The target was a Bacillaceae protein of the alkyl hydroperoxide reductase/thiol-specific antioxidant/Mal allergen family. Its site comprised two helical stretches and an adjoining loop, where hydrophobic side chains lay among charged ones.

Target sequence: MELRDKQHFELSTISGDETFRLLDFKGTPLVLTFWVSWCPDCERDLKIKHELAQKIPGDELQFVMIHVTGRDTSTEAGKAFMQEKGYSFLSLSDRGTQIYDAWHCMTAPTTFIMDSNLTVLGRLNDKSSFEELMTAIGKAIQ

Starting antibody Fv: VH: QVQLVQSGAEVKKPGASVKVSCKAFGYTFTSYTIHWVRQAPGQGLEWVGWIHPKSGKTNYAQKFQGRVTMTRDTSISTAYMELSRLRSDDTAVYYCARDLNLYFYLDIWGQGTMVTVSS VL: DIQMTQSPSSVSASVGDRVTIACRASESVYSMLNWYQQRPGKAPQLLIYAAKILVSGVPSRFSGSGSGTDFTLTINSLQPEDFATYYCQQSFGIQETFGGGTKLEIK

This is the structural model for those sequences.
Amino acid sequence: MELRDKQHFELSTISGDETFRLLDFKGTPLVLTFWVSWCPDCERDLKIKHELAQKIPGDELQFVMIHVTGRDTSTEAGKAFMQEKGYSFLSLSDRGTQIYDAWHCMTAPTTFIMDSNLTVLGRLNDKSSFEELMTAIGKAIQ
Amino acid sequence: QVQLVQSGAEVKKPGASVKVSCKAFGYTFTSYTIHWVRQAPGQGLEWVGWIHPKSGKTNYAQKFQGRVTMTRDTSISTAYMELSRLRSDDTAVYYCARDLNLYFYLDIWGQGTMVTVSS
Amino acid sequence: DIQMTQSPSSVSASVGDRVTIACRASESVYSMLNWYQQRPGKAPQLLIYAAKILVSGVPSRFSGSGSGTDFTLTINSLQPEDFATYYCQQSFGIQETFGGGTKLEIK
Repeated sequence: MELRDKQHFELSTISGDETFRLLDFKGTPLVLTFWVSWCPDCERDLKIKHELAQKIPGDELQFVMIHVTGRDTSTEAGKAFMQEKGYSFLSLSDRGTQIYDAWHCMTAPTTFIMDSNLTVLGRLNDKSSFEELMTAIGKAIQ
Repeated sequence: QVQLVQSGAEVKKPGASVKVSCKAFGYTFTSYTIHWVRQAPGQGLEWVGWIHPKSGKTNYAQKFQGRVTMTRDTSISTAYMELSRLRSDDTAVYYCARDLNLYFYLDIWGQGTMVTVSS
Repeated sequence: DIQMTQSPSSVSASVGDRVTIACRASESVYSMLNWYQQRPGKAPQLLIYAAKILVSGVPSRFSGSGSGTDFTLTINSLQPEDFATYYCQQSFGIQETFGGGTKLEIK
């Protein structure tokens, strides 16, 4: 599935010290996750992805988190969550809901699985199963 | 034929180190993760850790942190596990096994290497 | 670490019996649960991965079920070659763990 212009982004990390464009991730399959800190489904989802990220080499699959600041309690909530959990994901801050809306997310978490050319192979929502996630990842790393 | 062939049995004194080798045949060595699993006499299986041969990245069981080192030589398709400061309760058969990514299941096992630690 | 509790620790059964072995995780491992068979003096062999997927060449009398924390290996119509020790292994956690094993003995 070809990406629309509005889906491209240039976002700062949750620490504010770096900026990343979507196209910077080309070359390695990508799991892109839109999330908020107060959501129990996001907490469970990020734990699963943390375990997978620790076991799968980053040159085979990369995980990038987009903190949806416009749907969270504060712009600092994502950073606080990552620090509390000890997670080392590459985590970017949305501009409110700008990128969340551009990707037509309806729930949190919302996950997009892409191949190395950034072609979207799968989209998962808050009701998607572990098996659906693993199937989509398997397609992307082929 | 796909197989993993391990080095021979070792007898060591407490405080010494042992290095066990695991040579891969019949497949692309760098495409699969190598795990190390040990089994003390009459006991169950205990995971020691894994190494990604392509990157050299390792992950060790907490119990072995600071005493185990896993390495590989991709030019000879061989993985190594070195265990230092040996104790008598390190006496075990040490297996290498490969996994096919994602679910981390161990589809091919080496024959095992007996390591005996005695004074 | 995720603890794996395997039961029973041993079982005596006759050829033709149906045997069920249980494996319980201290927290969810989703479907990342594998089963191994180890015959005396041999390395373990993979039987089942992802809780329920049978490895090619493993007889259909073996089956796996469960997800989350509770898993079962079932052997229908036990055969003489099935007398061995069986291990579950969770591979979800960064710290991977095996169950304690179940020794299946002939009655």

Residues were numbered sequentially along each chain. All structures and outcomes came from computational prediction, and none was confirmed by experiment.

At the start, the light-chain CDR-L1 and CDR-L3 loops covered the target helices around Ile48, Lys55 and Phe130. Heavy-chain CDR-H3 reached target Lys55, Met134 and Ile137, while CDR-H2 rested against target Pro57. Each variant was built on and compared with the template, meaning the best design so far.

Light-chain Gly93→Ser, in CDR-L3, was predicted to improve binding and became the template. The glycine had made a backbone hydrogen bond to target Lys55, whereas serine only grazed Glu51 and Lys55. Neighbouring light-chain Ile94 shifted its packing from target Glu51 to Lys55. Serine may have steadied the loop by being less flexible than glycine, but the contacts offered no clear explanation.

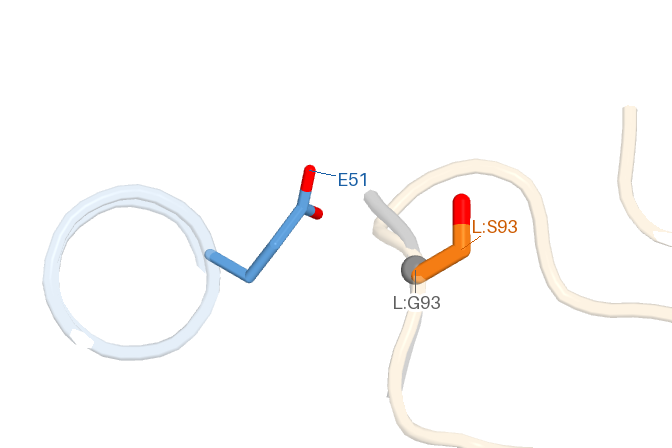
Light-chain Gly93→Ser beside target Glu51, with the old side chain gray, the new one orange and the target blue. Throughout, dashed lines are the polar contacts of just the one model drawn; the discussion ignores those that don't recur across predictions.

Light-chain Met32→Gln + Phe92→Arg was predicted to impair binding severely and was discarded. Met32 in CDR-L1 had lain against target Phe130, and Phe92 in CDR-L3 against target Ile48 and Glu51. The variant could not be placed reliably on the target. Polar and charged groups probably suited this largely hydrophobic patch poorly, though neither replacement was tested alone.

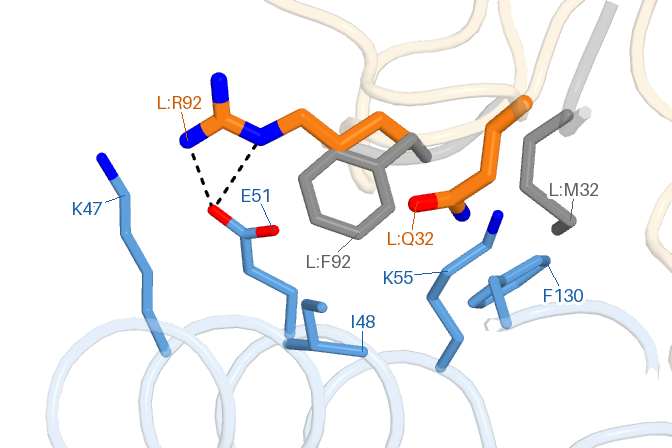
Light-chain Met32→Gln + Phe92→Arg with target Lys47, Ile48, Glu51, Lys55 and Phe130.

Light-chain Gln95→His left predicted binding about the same, so the template stayed. Neither side chain at this CDR-L3 position engaged the target consistently, and added packing between heavy-chain Leu102 and target Gly138 brought no evident benefit.

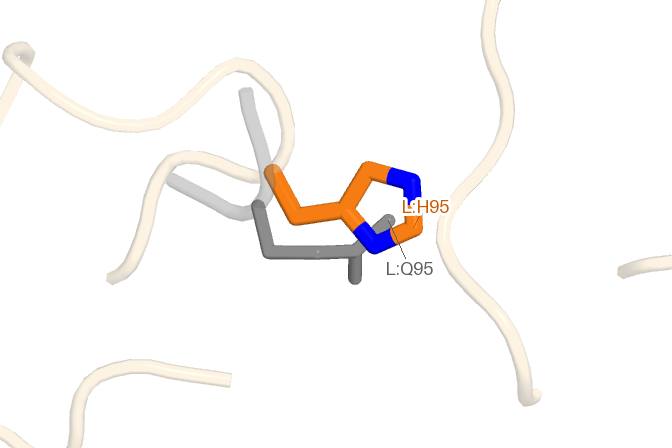
Light-chain Gln95→His, with no target residue near enough to be drawn.

Heavy-chain His52→Arg + Leu100→Val was predicted to improve binding, and both replacements were carried forward. In CDR-H2, arginine kept histidine's contact with target Pro57 and added hydrogen bonds to the backbone of Gln54 and Lys55. Its long side chain ends in hydrogen-bond donors, a good match for carbonyls exposed at the end of a helix. Light-chain Ser93 also gained a backbone hydrogen bond to target Lys55. Heavy-chain position 100, in CDR-H3, had no stable target contact before or after, but an indirect contribution from valine remained possible.

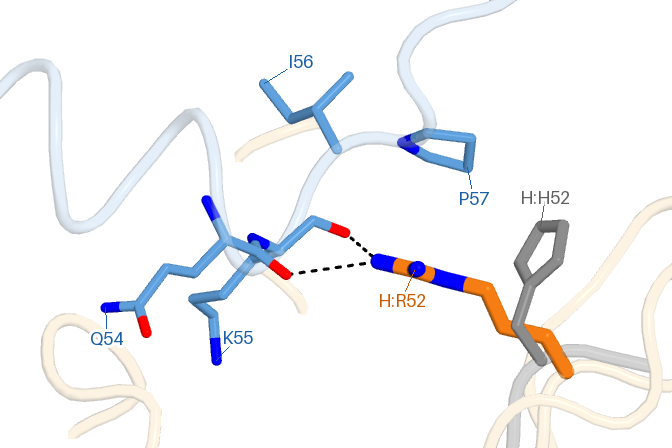
Heavy-chain His52→Arg with target Gln54, Lys55, Ile56 and Pro57.

Combining heavy-chain Phe104→Leu + light-chain Tyr30→Val was predicted to impair binding greatly, and the template was retained. In CDR-H3, phenylalanine had touched target Lys55 and Ile56, but leucine reached only Lys55. In CDR-L1, valine still met target Ile48 and Phe130, though with a much smaller side chain. Heavy-chain Arg52 also lost its bond to target Gln54, and heavy-chain Lys54 its salt bridge to target Asp59. One or both aromatic rings probably supplied surface that the smaller residues could not.

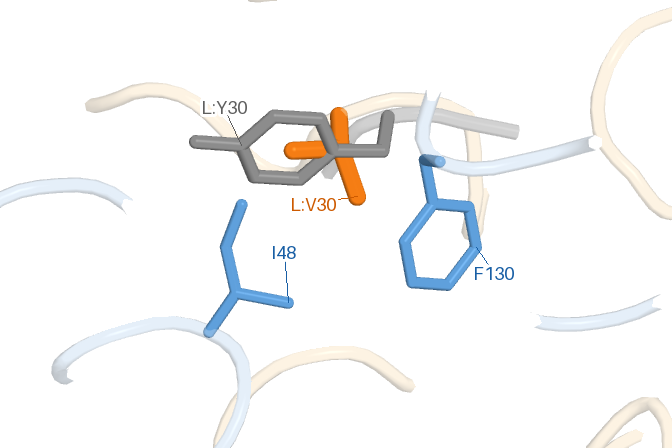
Light-chain Tyr30→Val with target Ile48 and Phe130.

Light-chain Ser93→Arg + Ile94→Gln was predicted to impair binding sharply and was dropped. Arginine gave up serine's backbone bond to target Lys55 and lay against Glu51, bringing its positive charge close to target Lys47. The salt bridge between that lysine and light-chain Glu27 disappeared. Glutamine kept isoleucine's packing against target Gln54 but lost the backbone bond to Glu51. Charge repulsion was a plausible cause, although the pairing left it unproven.

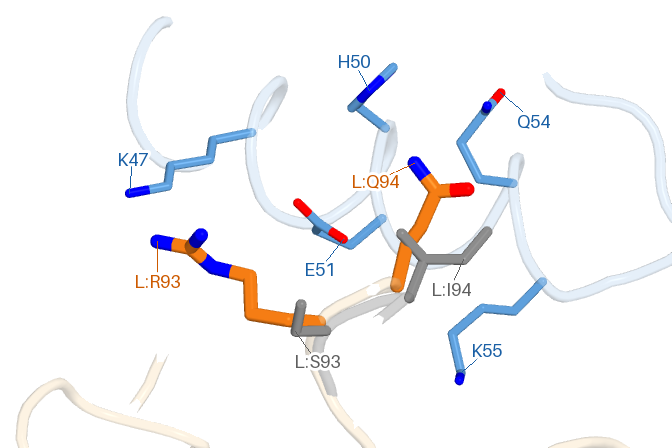
Light-chain Ser93→Arg + Ile94→Gln with target Lys47, His50, Glu51, Gln54 and Lys55.

On its own, light-chain Ile94→Asn was predicted to impair binding and was not kept. The backbone hydrogen bond to target Glu51 survived, but the packing against Gln54 was lost. This suggested that a short polar side chain could not cover the surface that isoleucine had.

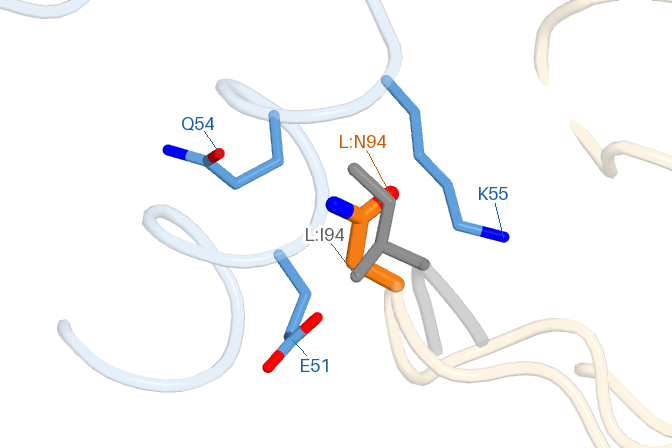
Light-chain Ile94→Asn with target Glu51, Gln54 and Lys55.

With heavy-chain Lys54→Ser, in CDR-H2, predicted binding hardly moved and the template stood. Serine lost the salt bridge to target Asp59 without forming a lasting contact of its own, and heavy-chain Arg52 lost its bond to the target Gln54 backbone. Both interactions therefore appeared dispensable, perhaps because water competes well for such polar groups.

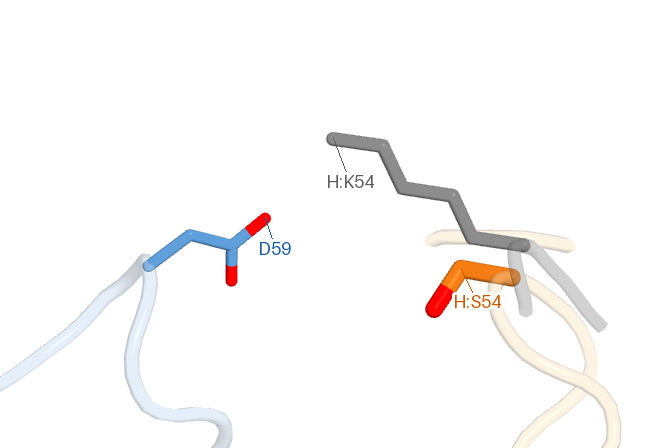
Heavy-chain Lys54→Ser with target Asp59.

The variant heavy-chain Leu102→Met + light-chain Glu27→Gln was predicted to impair binding strongly and was set aside. Leucine in CDR-H3 had nestled against target Ile56, Met134 and Ile137, whereas methionine met Ile137 and Gly138. In CDR-L1, neutral glutamine only brushed target Lys47, where glutamate had formed a salt bridge. Light-chain Ser93 also lost its backbone bond to target Lys55. The altered hydrophobic fit, the missing charge or both could have been responsible.

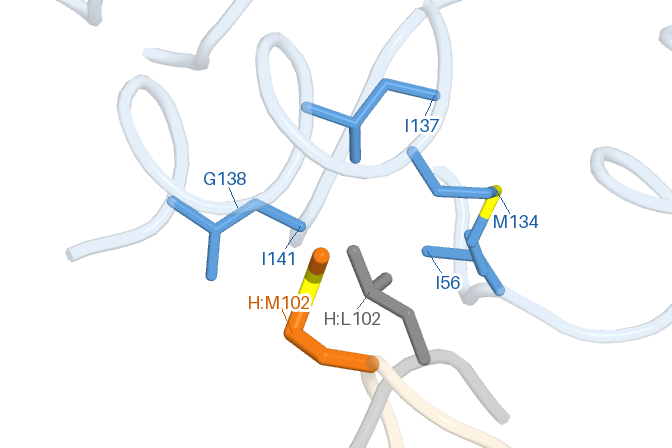
Heavy-chain Leu102→Met with target Ile56, Met134, Ile137, Gly138 and Ile141.

Heavy-chain Leu102→Thr + light-chain Met32→Trp was predicted to impair binding severely, leaving the template in place. No dependable arrangement of the complex emerged, so new contacts could not be read. Threonine may have been too small and polar for leucine's place against target Ile56, Met134 and Ile137, or tryptophan too bulky for methionine's place beside target Phe130.

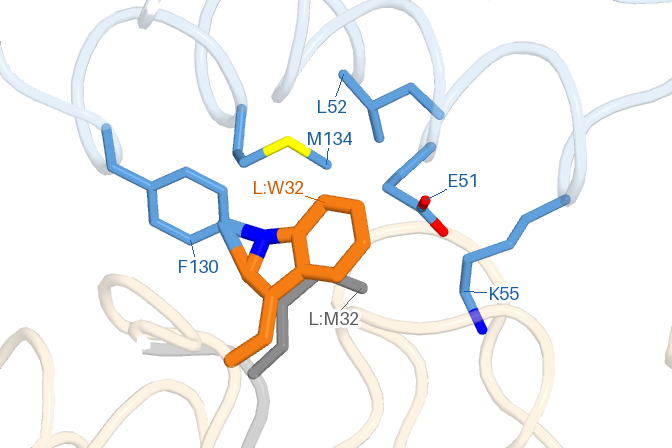
Light-chain Met32→Trp with target Glu51, Leu52, Lys55, Phe130 and Met134.

Together, heavy-chain Tyr32→His + light-chain Ser91→Thr were predicted to improve binding, and this variant became the template. Heavy-chain position 32, in CDR-H1, made no persistent target contact with either residue. In CDR-L3, threonine preserved serine's backbone hydrogen bond to target Lys55, while light-chain Ser93 lost its own. These contacts did not account for the gain, and neither replacement could be credited separately.

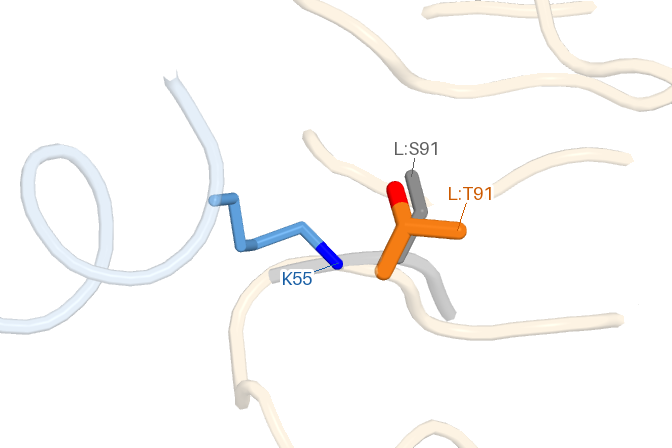
Light-chain Ser91→Thr with target Lys55.

Heavy-chain Tyr105→Ala + light-chain Ile94→Leu made little difference to predicted binding and was not adopted. Neither tyrosine nor alanine at that CDR-H3 position held on to the target. Leucine lost isoleucine's backbone bond to target Glu51 but still lay against Gln54. Asparagine had done the reverse and fared worse, which suggested that packing mattered more here than the hydrogen bond.

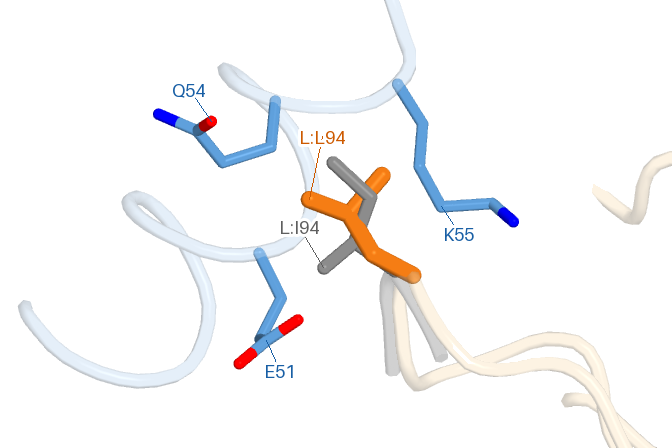
Light-chain Ile94→Leu with target Glu51, Gln54 and Lys55.

Heavy-chain Leu102→Val + light-chain Ser31→Lys was predicted to impair binding by a wide margin and was rejected. The shorter valine retained target Met134 but no longer reached Ile56 or Ile137. In CDR-L1, lysine exchanged serine's hydrogen bond to target Glu131 for a salt bridge and packing, and light-chain Met32 gained contact with target Met134. The links from heavy-chain Arg52 to target Gln54 and from heavy-chain Lys54 to target Asp59 vanished, but that loss had been tolerated before. Poorer hydrophobic filling seemed the likelier cause, though a cost from lysine could not be excluded.

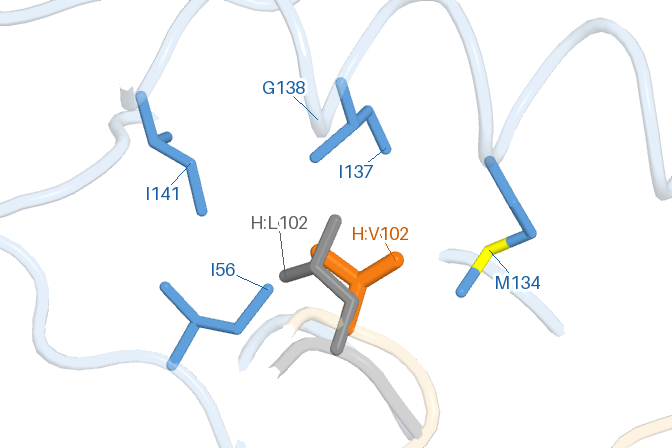
Heavy-chain Leu102→Val with target Ile56, Met134, Ile137, Gly138 and Ile141.

After light-chain Ile94→Leu + Glu96→Asp, both in CDR-L3, predicted binding was essentially unchanged and the template was kept. Leucine again held the contact with target Gln54 while losing the backbone bond to Glu51. Aspartate preserved glutamate's salt bridge to target Lys55, and light-chain Ser93 regained its backbone bond to that lysine. Each replacement conserved the character of its side chain, which probably explained the tolerance.

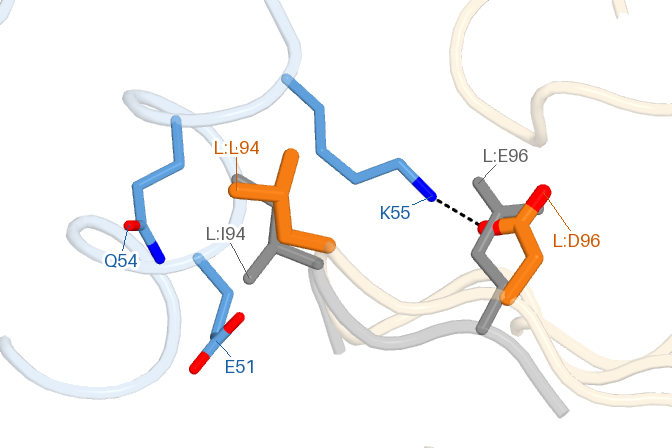
Light-chain Ile94→Leu + Glu96→Asp with target Glu51, Gln54 and Lys55.

Heavy-chain Arg52→Ala + light-chain Thr91→Ser was predicted neither to improve nor to impair binding appreciably, and was not carried forward. Alanine lost arginine's bonds to the target Gln54 and Lys55 backbone and its contact with Pro57, while serine kept threonine's backbone bond to Lys55. New hydrogen bonds, from heavy-chain Lys57 to the target Gln54 backbone and from the light-chain Ser93 backbone to target Lys55, may have compensated. Despite its well-matched contacts, the arginine was evidently not essential in this setting.

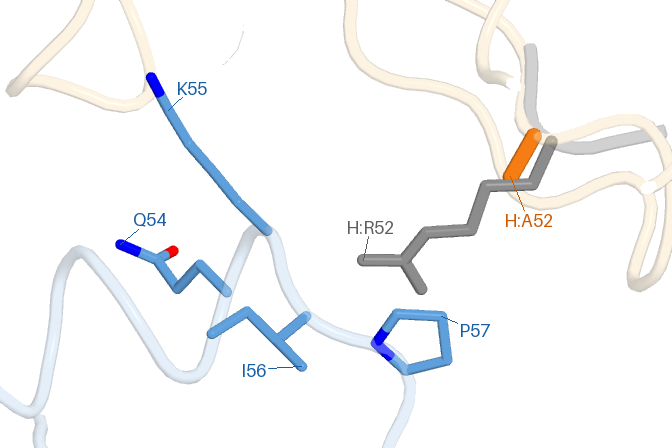
Heavy-chain Arg52→Ala with target Gln54, Lys55, Ile56 and Pro57.

For light-chain Phe92→Tyr + Ser93→Asn, predicted binding stayed about level, and the template remained. Tyrosine covered target Ile48 and Glu51 as phenylalanine had, consistent with either aromatic ring fitting there. Asparagine turned serine's glancing contact with target Glu51 into a hydrogen bond, without a net gain for the pair.

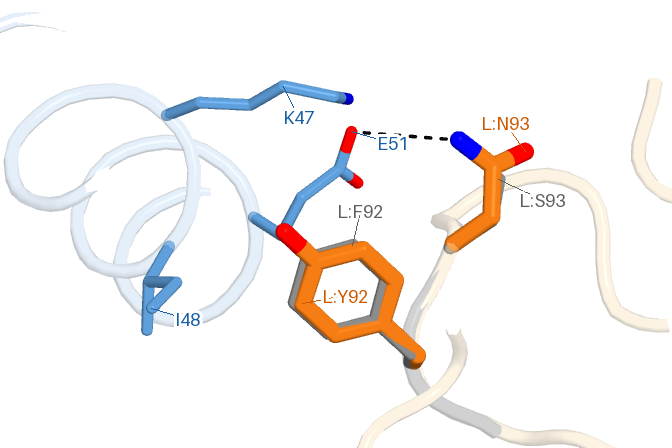
Light-chain Phe92→Tyr + Ser93→Asn with target Lys47, Ile48 and Glu51.

Light-chain Glu96→Asp alone had no appreciable effect on predicted binding and was not retained. The salt bridge to target Lys55 persisted, and light-chain Ser93 recovered its backbone bond to the same residue. The flexible lysine could apparently accommodate an acidic partner of either length.

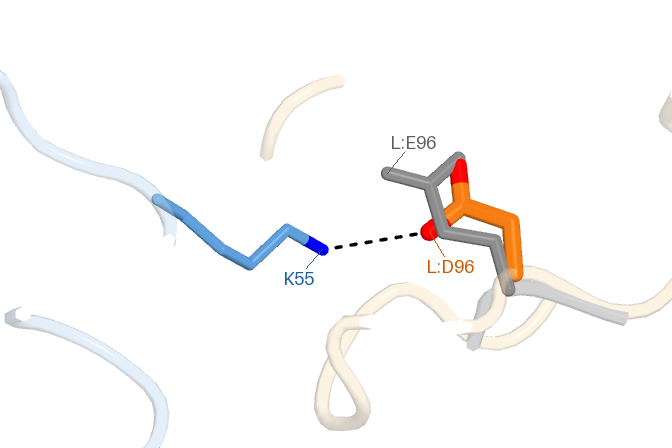
Light-chain Glu96→Asp with target Lys55.

The best design overall carried heavy-chain Tyr32→His + His52→Arg + Leu100→Val and light-chain Ser91→Thr + Gly93→Ser. Together these replacements were predicted to improve binding greatly over the start, and the interface was modelled with confidence.

Final design: VH: QVQLVQSGAEVKKPGASVKVSCKAFGYTFTSHTIHWVRQAPGQGLEWVGWIRPKSGKTNYAQKFQGRVTMTRDTSISTAYMELSRLRSDDTAVYYCARDVNLYFYLDIWGQGTMVTVSS VL: DIQMTQSPSSVSASVGDRVTIACRASESVYSMLNWYQQRPGKAPQLLIYAAKILVSGVPSRFSGSGSGTDFTLTINSLQPEDFATYYCQQTFSIQETFGGGTKLEIK

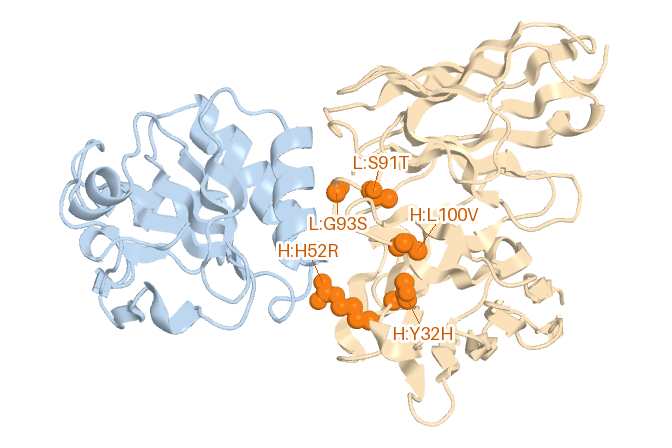
The whole final complex, with the target pale blue, the binder pale orange and side chains that differ from the start as orange spheres.

The predictions favored a binder that kept closely fitted hydrophobic contacts on both helices. That meant heavy-chain Leu102 against target Ile56, Met134 and Ile137, and aromatic heavy-chain Phe104 against target Lys55. Over target Ile48 and Phe130, it meant light-chain Tyr30, Met32 and an aromatic ring at position 92. Most of this evidence came from paired replacements, so individual contributions remained uncertain. Light-chain position 94 did best with isoleucine or leucine against target Gln54.

Around that core, the favored designs placed light-chain Glu27 opposite target Lys47 and either acidic residue at light-chain position 96 opposite target Lys55. Serine was preferred to glycine at light-chain position 93. Heavy-chain Arg52 and light-chain Thr91 arrived in improving pairs but could be replaced together, and the heavy-chain Lys54 salt bridge was optional. The predictions argued against shrinking or reshaping the hydrophobic contact residues, making them strongly polar, or bringing positive charge near target Lys47.